User: A lysine on a loop of my target, NAD kinase from Syntrophomonas wolfei, is gripped by both chains of an antibody Fv.

Target: MKIILVNNRFKENTEKKAQEIAGQLSALNVEVIIDNGLDEPYAGTVDFIMVLGGDGTMLRAARRYGQRAIPVLGVNMGTVGFLSNIEINELAEYLPLILREEYSLEARMMLEVAVFQQQSLLTRVFCLNELLLRSNSPRMLSFALEISGQKLEPYRGDGLIVSTTTGSTAYSLSAGGPIADPQLDAFIVTPVASHIINKRPLVVSPEREISLHLLEEREAIIGIDGQIKMDFGAENRVLIKRAPHPLLMVNLKAKPFFTSIDRSLQRQ

Starting Fv: VH: QVQLVESGGGVVQPGRSLRLSCTASGFTFSSYWVHWVRQAPGKGLEWVAAISYEGSNKYYAESVKGRFTISRDNSKNILFLQMDSLRLEDTAVYYCAKDRIYYSKSFYGMDVWGQGTLVTFSS VL: DIQMTQSPSSVSASVGDRVTITCRASQGIKSWLAWYQQKPGKAPKLLIYAASSLQSGVPSRFSGSGSGSDFTLTISSLQPEDFATYYCQQDNYRPLTFGGGTKVEHK

Predicted complex (target, then binder):
Amino acid sequence: MKIILVNNRFKENTEKKAQEIAGQLSALNVEVIIDNGLDEPYAGTVDFIMVLGGDGTMLRAARRYGQRAIPVLGVNMGTVGFLSNIEINELAEYLPLILREEYSLEARMMLEVAVFQQQSLLTRVFCLNELLLRSNSPRMLSFALEISGQKLEPYRGDGLIVSTTTGSTAYSLSAGGPIADPQLDAFIVTPVASHIINKRPLVVSPEREISLHLLEEREAIIGIDGQIKMDFGAENRVLIKRAPHPLLMVNLKAKPFFTSIDRSLQRQ
Amino acid sequence: QVQLVESGGGVVQPGRSLRLSCTASGFTFSSYWVHWVRQAPGKGLEWVAAISYEGSNKYYAESVKGRFTISRDNSKNILFLQMDSLRLEDTAVYYCAKDRIYYSKSFYGMDVWGQGTLVTFSS
Amino acid sequence: DIQMTQSPSSVSASVGDRVTITCRASQGIKSWLAWYQQKPGKAPKLLIYAASSLQSGVPSRFSGSGSGSDFTLTISSLQPEDFATYYCQQDNYRPLTFGGGTKVEHK
Repeated sequence: MKIILVNNRFKENTEKKAQEIAGQLSALNVEVIIDNGLDEPYAGTVDFIMVLGGDGTMLRAARRYGQRAIPVLGVNMGTVGFLSNIEINELAEYLPLILREEYSLEARMMLEVAVFQQQSLLTRVFCLNELLLRSNSPRMLSFALEISGQKLEPYRGDGLIVSTTTGSTAYSLSAGGPIADPQLDAFIVTPVASHIINKRPLVVSPEREISLHLLEEREAIIGIDGQIKMDFGAENRVLIKRAPHPLLMVNLKAKPFFTSIDRSLQRQ
Repeated sequence: QVQLVESGGGVVQPGRSLRLSCTASGFTFSSYWVHWVRQAPGKGLEWVAAISYEGSNKYYAESVKGRFTISRDNSKNILFLQMDSLRLEDTAVYYCAKDRIYYSKSFYGMDVWGQGTLVTFSS
Repeated sequence: DIQMTQSPSSVSASVGDRVTITCRASQGIKSWLAWYQQKPGKAPKLLIYAASSLQSGVPSRFSGSGSGSDFTLTISSLQPEDFATYYCQQDNYRPLTFGGGTKVEHK
């Protein structure tokens, strides 16, 4: 059995804990690959991914490995989030179940984001939470949103968020979007400080293709999961679709989504 | 310099055919929808046809459907309008124009126009 | 097809005047309306797109407003070079359709 162990090298105790867990797994004849974010994603075959940390570390793991249909377990190391399933001090209790594959999987929709410069594909990325289009200056953006080839009323404002249902509790929520059940597949389209009256968040079928482009020359930024930033201008277009594969989240311990919403909102 | 130049207009007899050309320069022709728009003498503007940046989607005004064919050669930066079964009501200055937005699936305004080519009839 | 009705068909004005031209669509077109200026013997020139967005190089005395079915082009202080015919055009539906034009001419 081969496991990838994902940690965040910028949190002091995660490196030590990752080595300790790797030693425990090796003693059980489990091959361990540590991914601390410094190297290229591991390209070989693996059976399981264990994420040590909070939601941010999970987002990186999802972008690196989410399209490979590998079970991913979130292990909380202190800060309560939406994407962890067990606590680090419970890992020893659940480890036999992990090794015997006695767990359930919850599918979480991901976005496929393709950014073009004129005719050329510049980059393709996958994300778990959201794409953010925002102004990179004090000036408002004027931009077009097309859903399956149909252009909507022009947007004028600070930007737009296209999120998954998992991302509904991230930037989309702060911008006024709805909280969505992460078991649903949908796009949530949330304006950011819209100047246009009656621009409301939209919930859109995951079968739709969404595209964005600027209507005027402006300096803008595309943000991915709050962790990747890219310049975006009048020569660019972005296409957003449901990714080919969902993130397969491991469920070892029952964590009812609706019960946890109150605790997460109190963290504000 | 961004430029569109029409050619191929002239005096024809009704029922005959004529082919208009529009040569593009100073921009990436293959990235934009392009249009034909006509204007009868002393009259307003009438949209005639549009063709997608890759050439696969074509749309026509009802008044010309079945008689006119829009096409493009992206390797030569040329837009064409093949006009068959010409009628007296087709008398106009014909303009080519580019849409302003790259790779769109819709129209966003015509920002660059040619100076036009005149199509008229002899008796 | 969407009928675009412009008013007035002509207006006589002097340099410095505020000129207002209206355009009405036969059904809702959202804010997908463009305004063009055309001088005799010349090609049209795009002034306004998406109802209110100014095309690059167009003076700020031109402004557009409206959404749905009713739209307005305003020239805040007419200049000698603004005597021309103005056309609205919807680009929400196919076929694209123009208004009949409004001629702005010397008083």

What holds it?

Expert: Numbering each chain sequentially, that is target Lys151. It forms a salt bridge with light-chain Asp91 and lies against light-chain Trp32 and heavy-chain Ser106 and Tyr108. All structures and outcomes here are predictions, with no measured affinities behind them.

User: Is binding worse or better with light-chain W32Y+S53Y?

Expert: Worse, by prediction, so the starting design stays. Trp32 rests against target Lys151, Leu152, Pro154 and Leu215, while Ser53 hydrogen-bonds to target Arg156 and Glu216. The edited antibody cannot be placed reliably, so its contacts are unknown. A smaller ring at 32 may cover that patch less well, but either edit could be responsible.

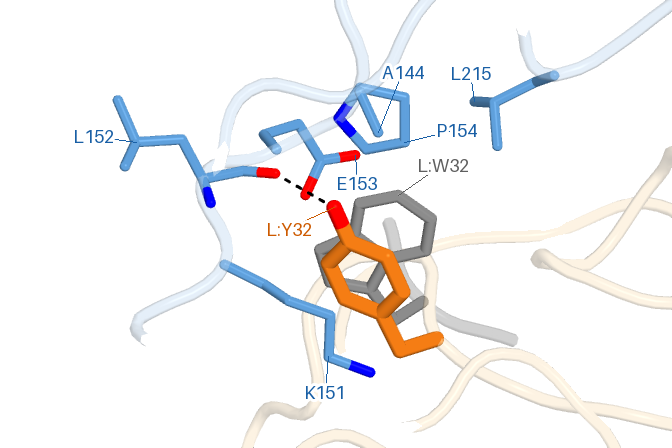
Light-chain W32Y, with the old side chain gray, the new one orange, and target residues including Lys151, Pro154 and Leu215 blue. The close-ups each come from a single predicted structure, whose polar contacts are dashed; the text goes by what most predictions agree on, which may be fewer bonds.

User: If the binder carries heavy-chain S56D + light-chain S53R, does binding get stronger?

Expert: Yes, predicted binding gets far stronger, and both edits carry forward. Arg53 hydrogen-bonds to target Ser142, lies against Leu215 and forms a salt bridge with Glu216, though it approaches the similarly charged Arg156. Its reach, longer than serine's, may help. Asp56, in CDR-H2, makes no lasting contact, but this trial cannot divide the credit.

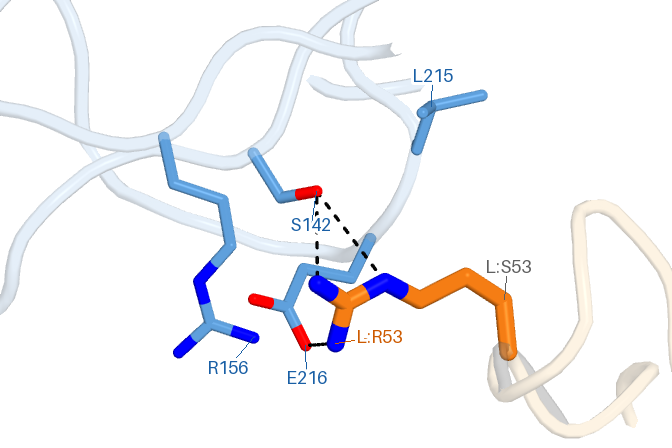
Light-chain S53R near target Ser142, Arg156, Leu215 and Glu216, with the old binder laid onto the new pose.

User: How does heavy-chain W33G look for binding?

Expert: Promising: modelled binding improves, and Gly33 is kept. Neither residue at this CDR-H1 position steadily touches the target. Elsewhere, heavy-chain Ser104 gains a hydrogen bond to target Glu146, and heavy-chain Ser106 settles against target Glu146 and Gly149, although light-chain Tyr49 loses its packing with target Leu215. Removing the bulky ring may let CDR-H3 sit differently.

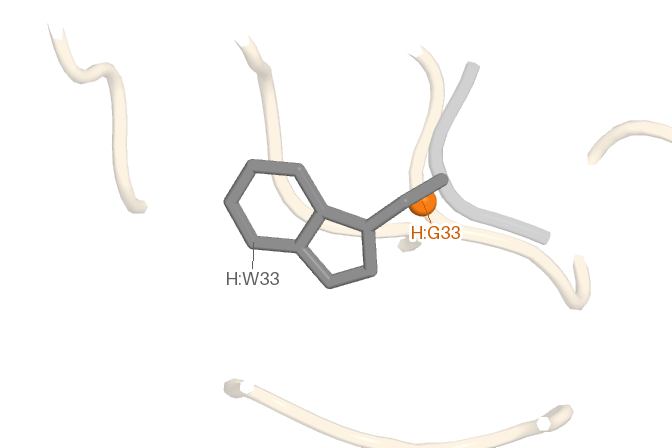
Heavy-chain W33G, with no target residue near enough to draw.

User: Good or bad for binding: heavy-chain S106A + light-chain R53H?

Expert: Neither, as computed, so both are dropped. Ala106 touches the same target residues as serine. His53 trades the salt bridge with target Glu216 for a hydrogen bond and close contact with target Leu215 and Glu216, suggesting that arginine's charge is replaceable.

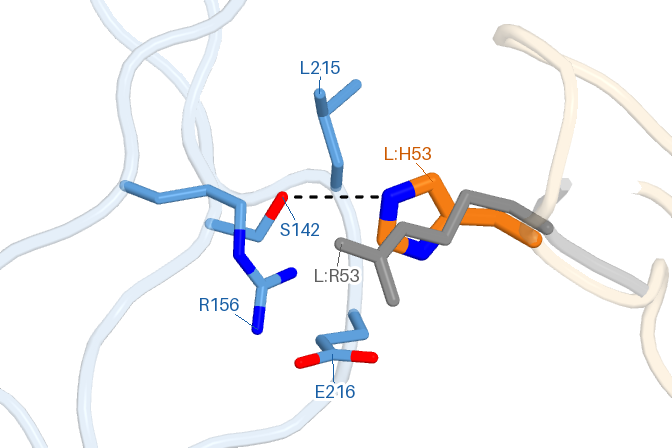
Light-chain R53H beside target Ser142, Arg156, Leu215 and Glu216.

User: Is binding worse or better with heavy-chain S106A + light-chain L54R?

Expert: Neither; it is predicted to stay about the same, and the best design so far stands. Ala106 still fits against target Glu146, Gly149 and Lys151, adding a backbone hydrogen bond to Glu146, so serine's hydroxyl seems dispensable. Light-chain position 54 has no stable target contact before or after.

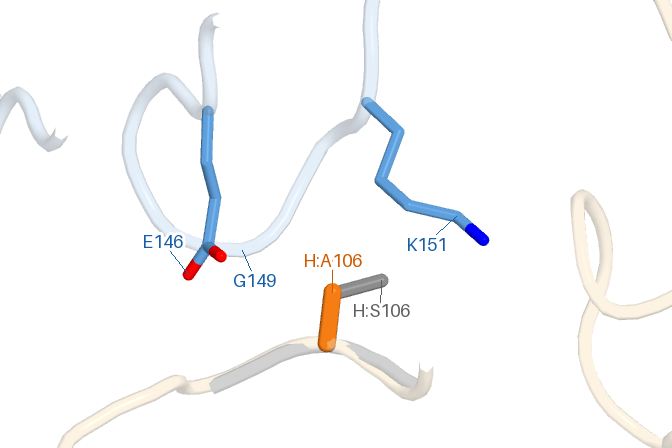
Heavy-chain S106A with target Glu146, Gly149 and Lys151.

User: Would heavy-chain S52Y+D56S + light-chain R53S strengthen binding?

Expert: No, it is expected to weaken instead, so none is kept. Ser53 bonds to the backbone of target Leu215 but gives up arginine's links to target Ser142 and Glu216. That loss is a plausible cause, though the CDR-H2 edits, both lacking steady target contact, could act indirectly.

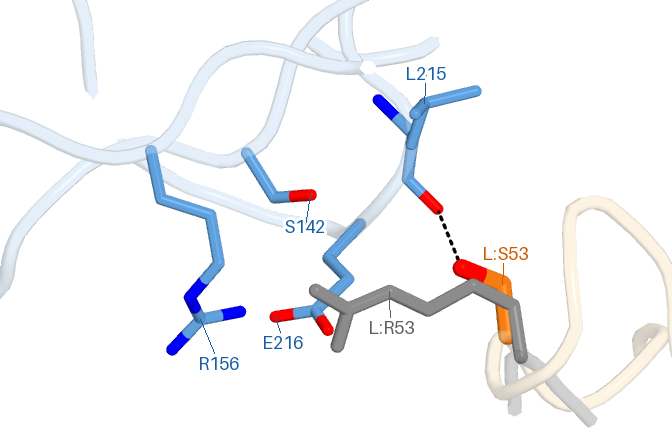
Light-chain R53S near target Ser142, Arg156, Leu215 and Glu216.

User: How does heavy-chain D56S+S104D + light-chain R53S look?

Expert: Very poor; computed binding deteriorates sharply, and the edits are discarded. In CDR-H3, Ser104 hydrogen-bonds to target Glu146. Aspartate puts a negative charge beside that acid, which may outweigh its new salt bridge with target Arg237. Meanwhile Ser53 only grazes target Leu215 and Asp56 is gone, so the blame may be shared.

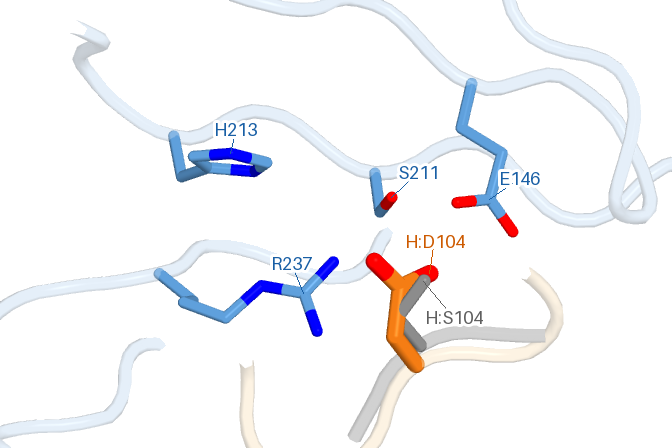
Heavy-chain S104D among target Glu146, Ser211, His213 and Arg237.

User: Good or bad: heavy-chain D56S+S104H + light-chain R53S?

Expert: Probably bad, the prediction suggests, so nothing carries forward. His104 nestles among target Glu146, Ser211, His213 and Arg237, hydrogen-bonding to His213 instead of Glu146. It may suit this spot better than aspartate does because it avoids the charge repulsion. Ser53 again loses arginine's salt bridge.

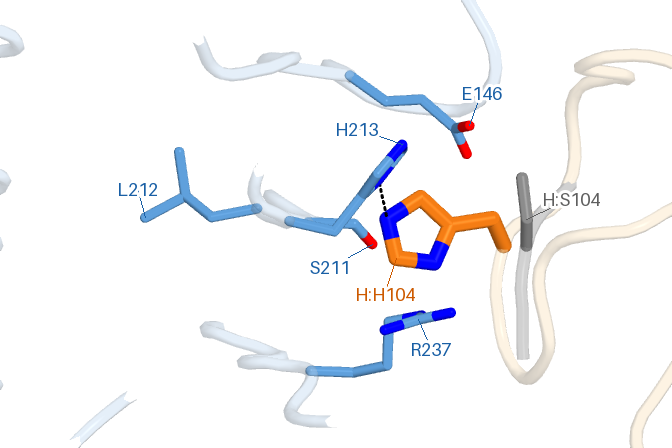
Heavy-chain S104H among target Glu146, Ser211, His213 and Arg237.

User: Is binding worse or better with light-chain R53F?

Expert: Slightly better in the model, making this the best design so far. Phe53 gives up arginine's polar bonds and lays its ring against target Ser142, Leu215 and Glu216, while light-chain Tyr49 regains its packing with Leu215. Covering that surface without a positive charge beside target Arg156 seems to repay the lost salt bridge.

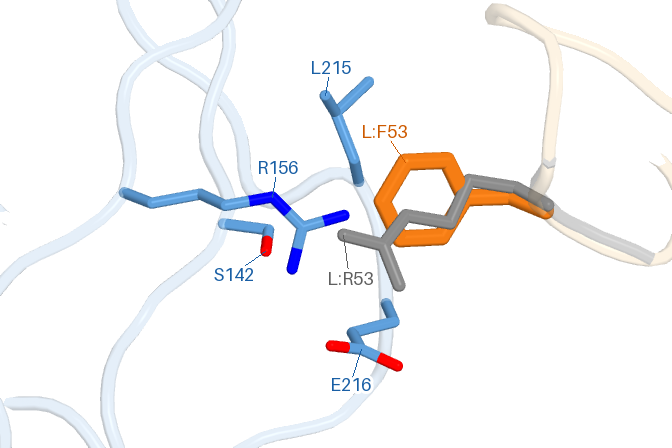
Light-chain R53F beside target Ser142, Arg156, Leu215 and Glu216.

User: With heavy-chain S31N+D56S + light-chain F53S, would binding get stronger?

Expert: No, it is predicted to weaken greatly, so these are set aside. Asn31 hydrogen-bonds to target Gln119, which serine simply rests against, but heavy-chain Tyr102 and Tyr103 lose bonds to the target backbone at Gln118 and Gln119. Ser53 replaces the ring's packing with a bond to target Arg156. Losses in either region could contribute.

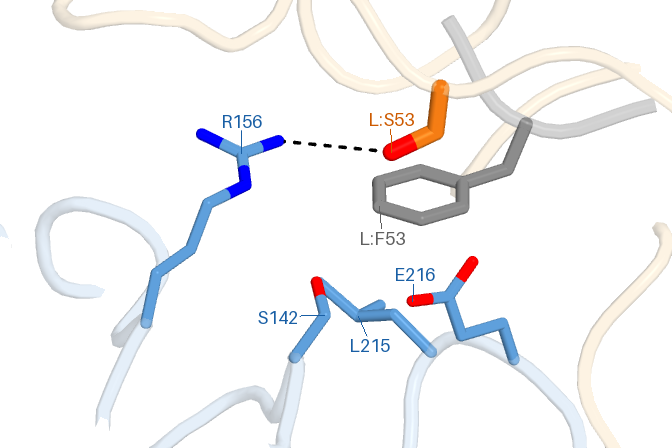
Light-chain F53S near target Ser142, Arg156, Leu215 and Glu216.

User: How does heavy-chain S106E look for binding?

Expert: Very poor; modelled binding falls steeply, and serine stays. Glutamate keeps the contacts with target Glu146, Gly149 and Lys151 and even adds bonds to the target backbone at Gln150 and Lys151. However, light-chain Arg94 loses its bond to target Gly149, and light-chain Tyr49 its packing with target Leu215. Since alanine appears tolerated, the likely trouble is extra bulk or an acid beside Glu146.

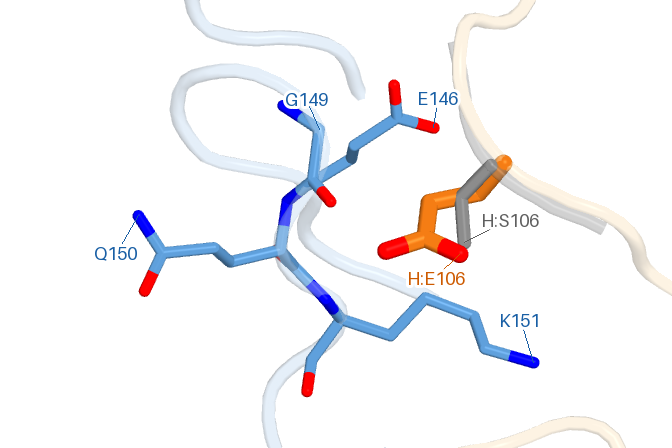
Heavy-chain S106E with target Glu146, Gly149, Gln150 and Lys151.

User: Good or bad for binding: heavy-chain D56S+Y103F + light-chain F53S?

Expert: Bad, as predicted here, and none is adopted. Phe103 still lies against target Phe116 and Gln119, but lacks the hydroxyl, and the hydrogen bonds to target Gln119 and Arg237 disappear. Ser53 also surrenders the ring's packing, so the hydroxyl's own value remains uncertain.

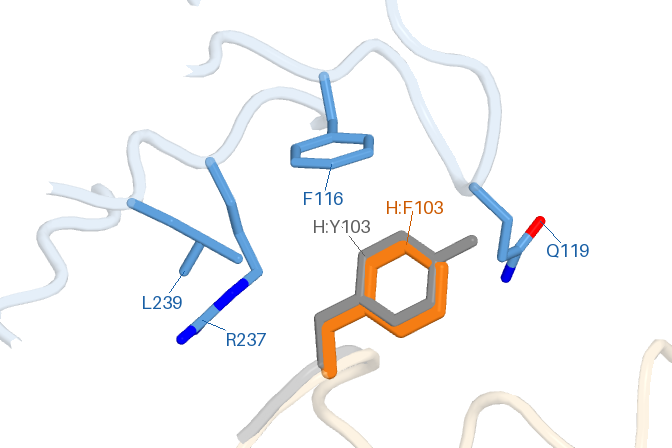
Heavy-chain Y103F with target Phe116, Gln119, Arg237 and Leu239.

User: Is binding worse or better with heavy-chain Y32F + light-chain A34N?

Expert: Neither; computed binding is essentially unchanged, so the best design so far remains. Phe32 stays against target Gln119 without tyrosine's hydrogen bond, suggesting that bond adds little. Light-chain position 34 makes no steady contact as either residue.

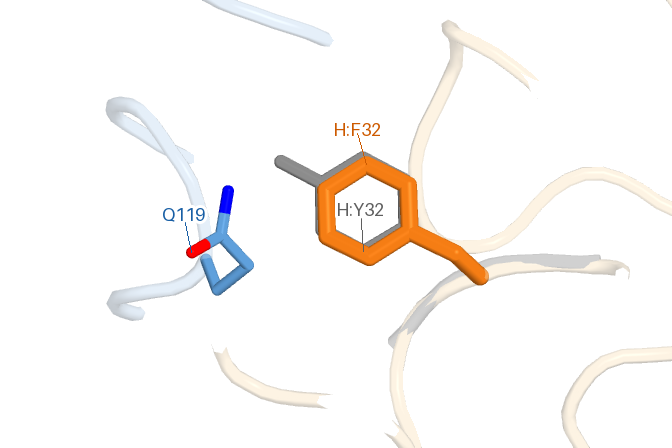
Heavy-chain Y32F beside target Gln119.

User: If the binder carries heavy-chain E54S+D56S + light-chain F53S, does binding strengthen?

Expert: No, predicted binding probably weakens, and the edits are left out. Ser53 bonds to the backbone of target Leu215 in place of phenylalanine's broader contact. Neither CDR-H2 acid touches the target consistently, so direct contacts cannot explain any part they play.

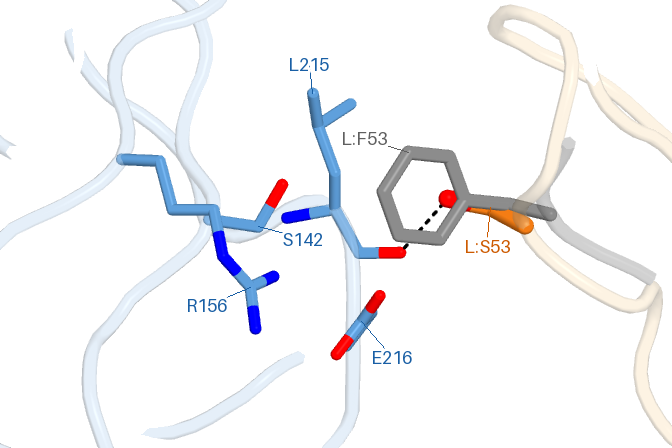
Light-chain F53S with target Ser142, Arg156, Leu215 and Glu216.

User: Which design comes out best overall?

Expert: The one carrying heavy-chain W33G+S56D + light-chain S53F. It is predicted to bind far better than the start, with a confidently modelled interface.

Final Fv: VH: QVQLVESGGGVVQPGRSLRLSCTASGFTFSSYGVHWVRQAPGKGLEWVAAISYEGDNKYYAESVKGRFTISRDNSKNILFLQMDSLRLEDTAVYYCAKDRIYYSKSFYGMDVWGQGTLVTFSS VL: DIQMTQSPSSVSASVGDRVTITCRASQGIKSWLAWYQQKPGKAPKLLIYAASFLQSGVPSRFSGSGSGSDFTLTISSLQPEDFATYYCQQDNYRPLTFGGGTKVEHK

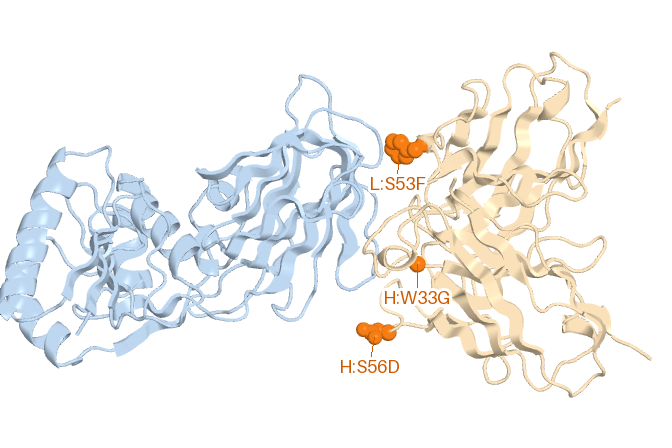
The final complex, with the target pale blue, the binder pale orange and side chains that differ from the start as orange spheres.

User: What does this target want from a binder?

Expert: The predictions favor enclosing target Lys151 with an acid, light-chain Asp91, and aromatic rings, light-chain Trp32 and heavy-chain Tyr108. Heavy-chain Tyr102 and Tyr103 supply rings and hydrogen bonds around target Phe116, Gln119 and Arg237. Those roles rest mainly on modelled contacts, since no trial isolates them.

Light-chain position 53 does best with a side chain large enough to span target Ser142 and Glu216, phenylalanine slightly ahead of arginine. In the heavy chain, the predictions favor glycine over tryptophan at 33, and small, neutral residues near target Glu146: serine at 104, and serine or alanine at 106.

They argue against glutamate at heavy-chain 106 and, less cleanly, aspartate at 104, despite the new bonds each makes. They also discourage restoring serine at both heavy-chain 56 and light-chain 53, although Asp56's own contribution is unresolved.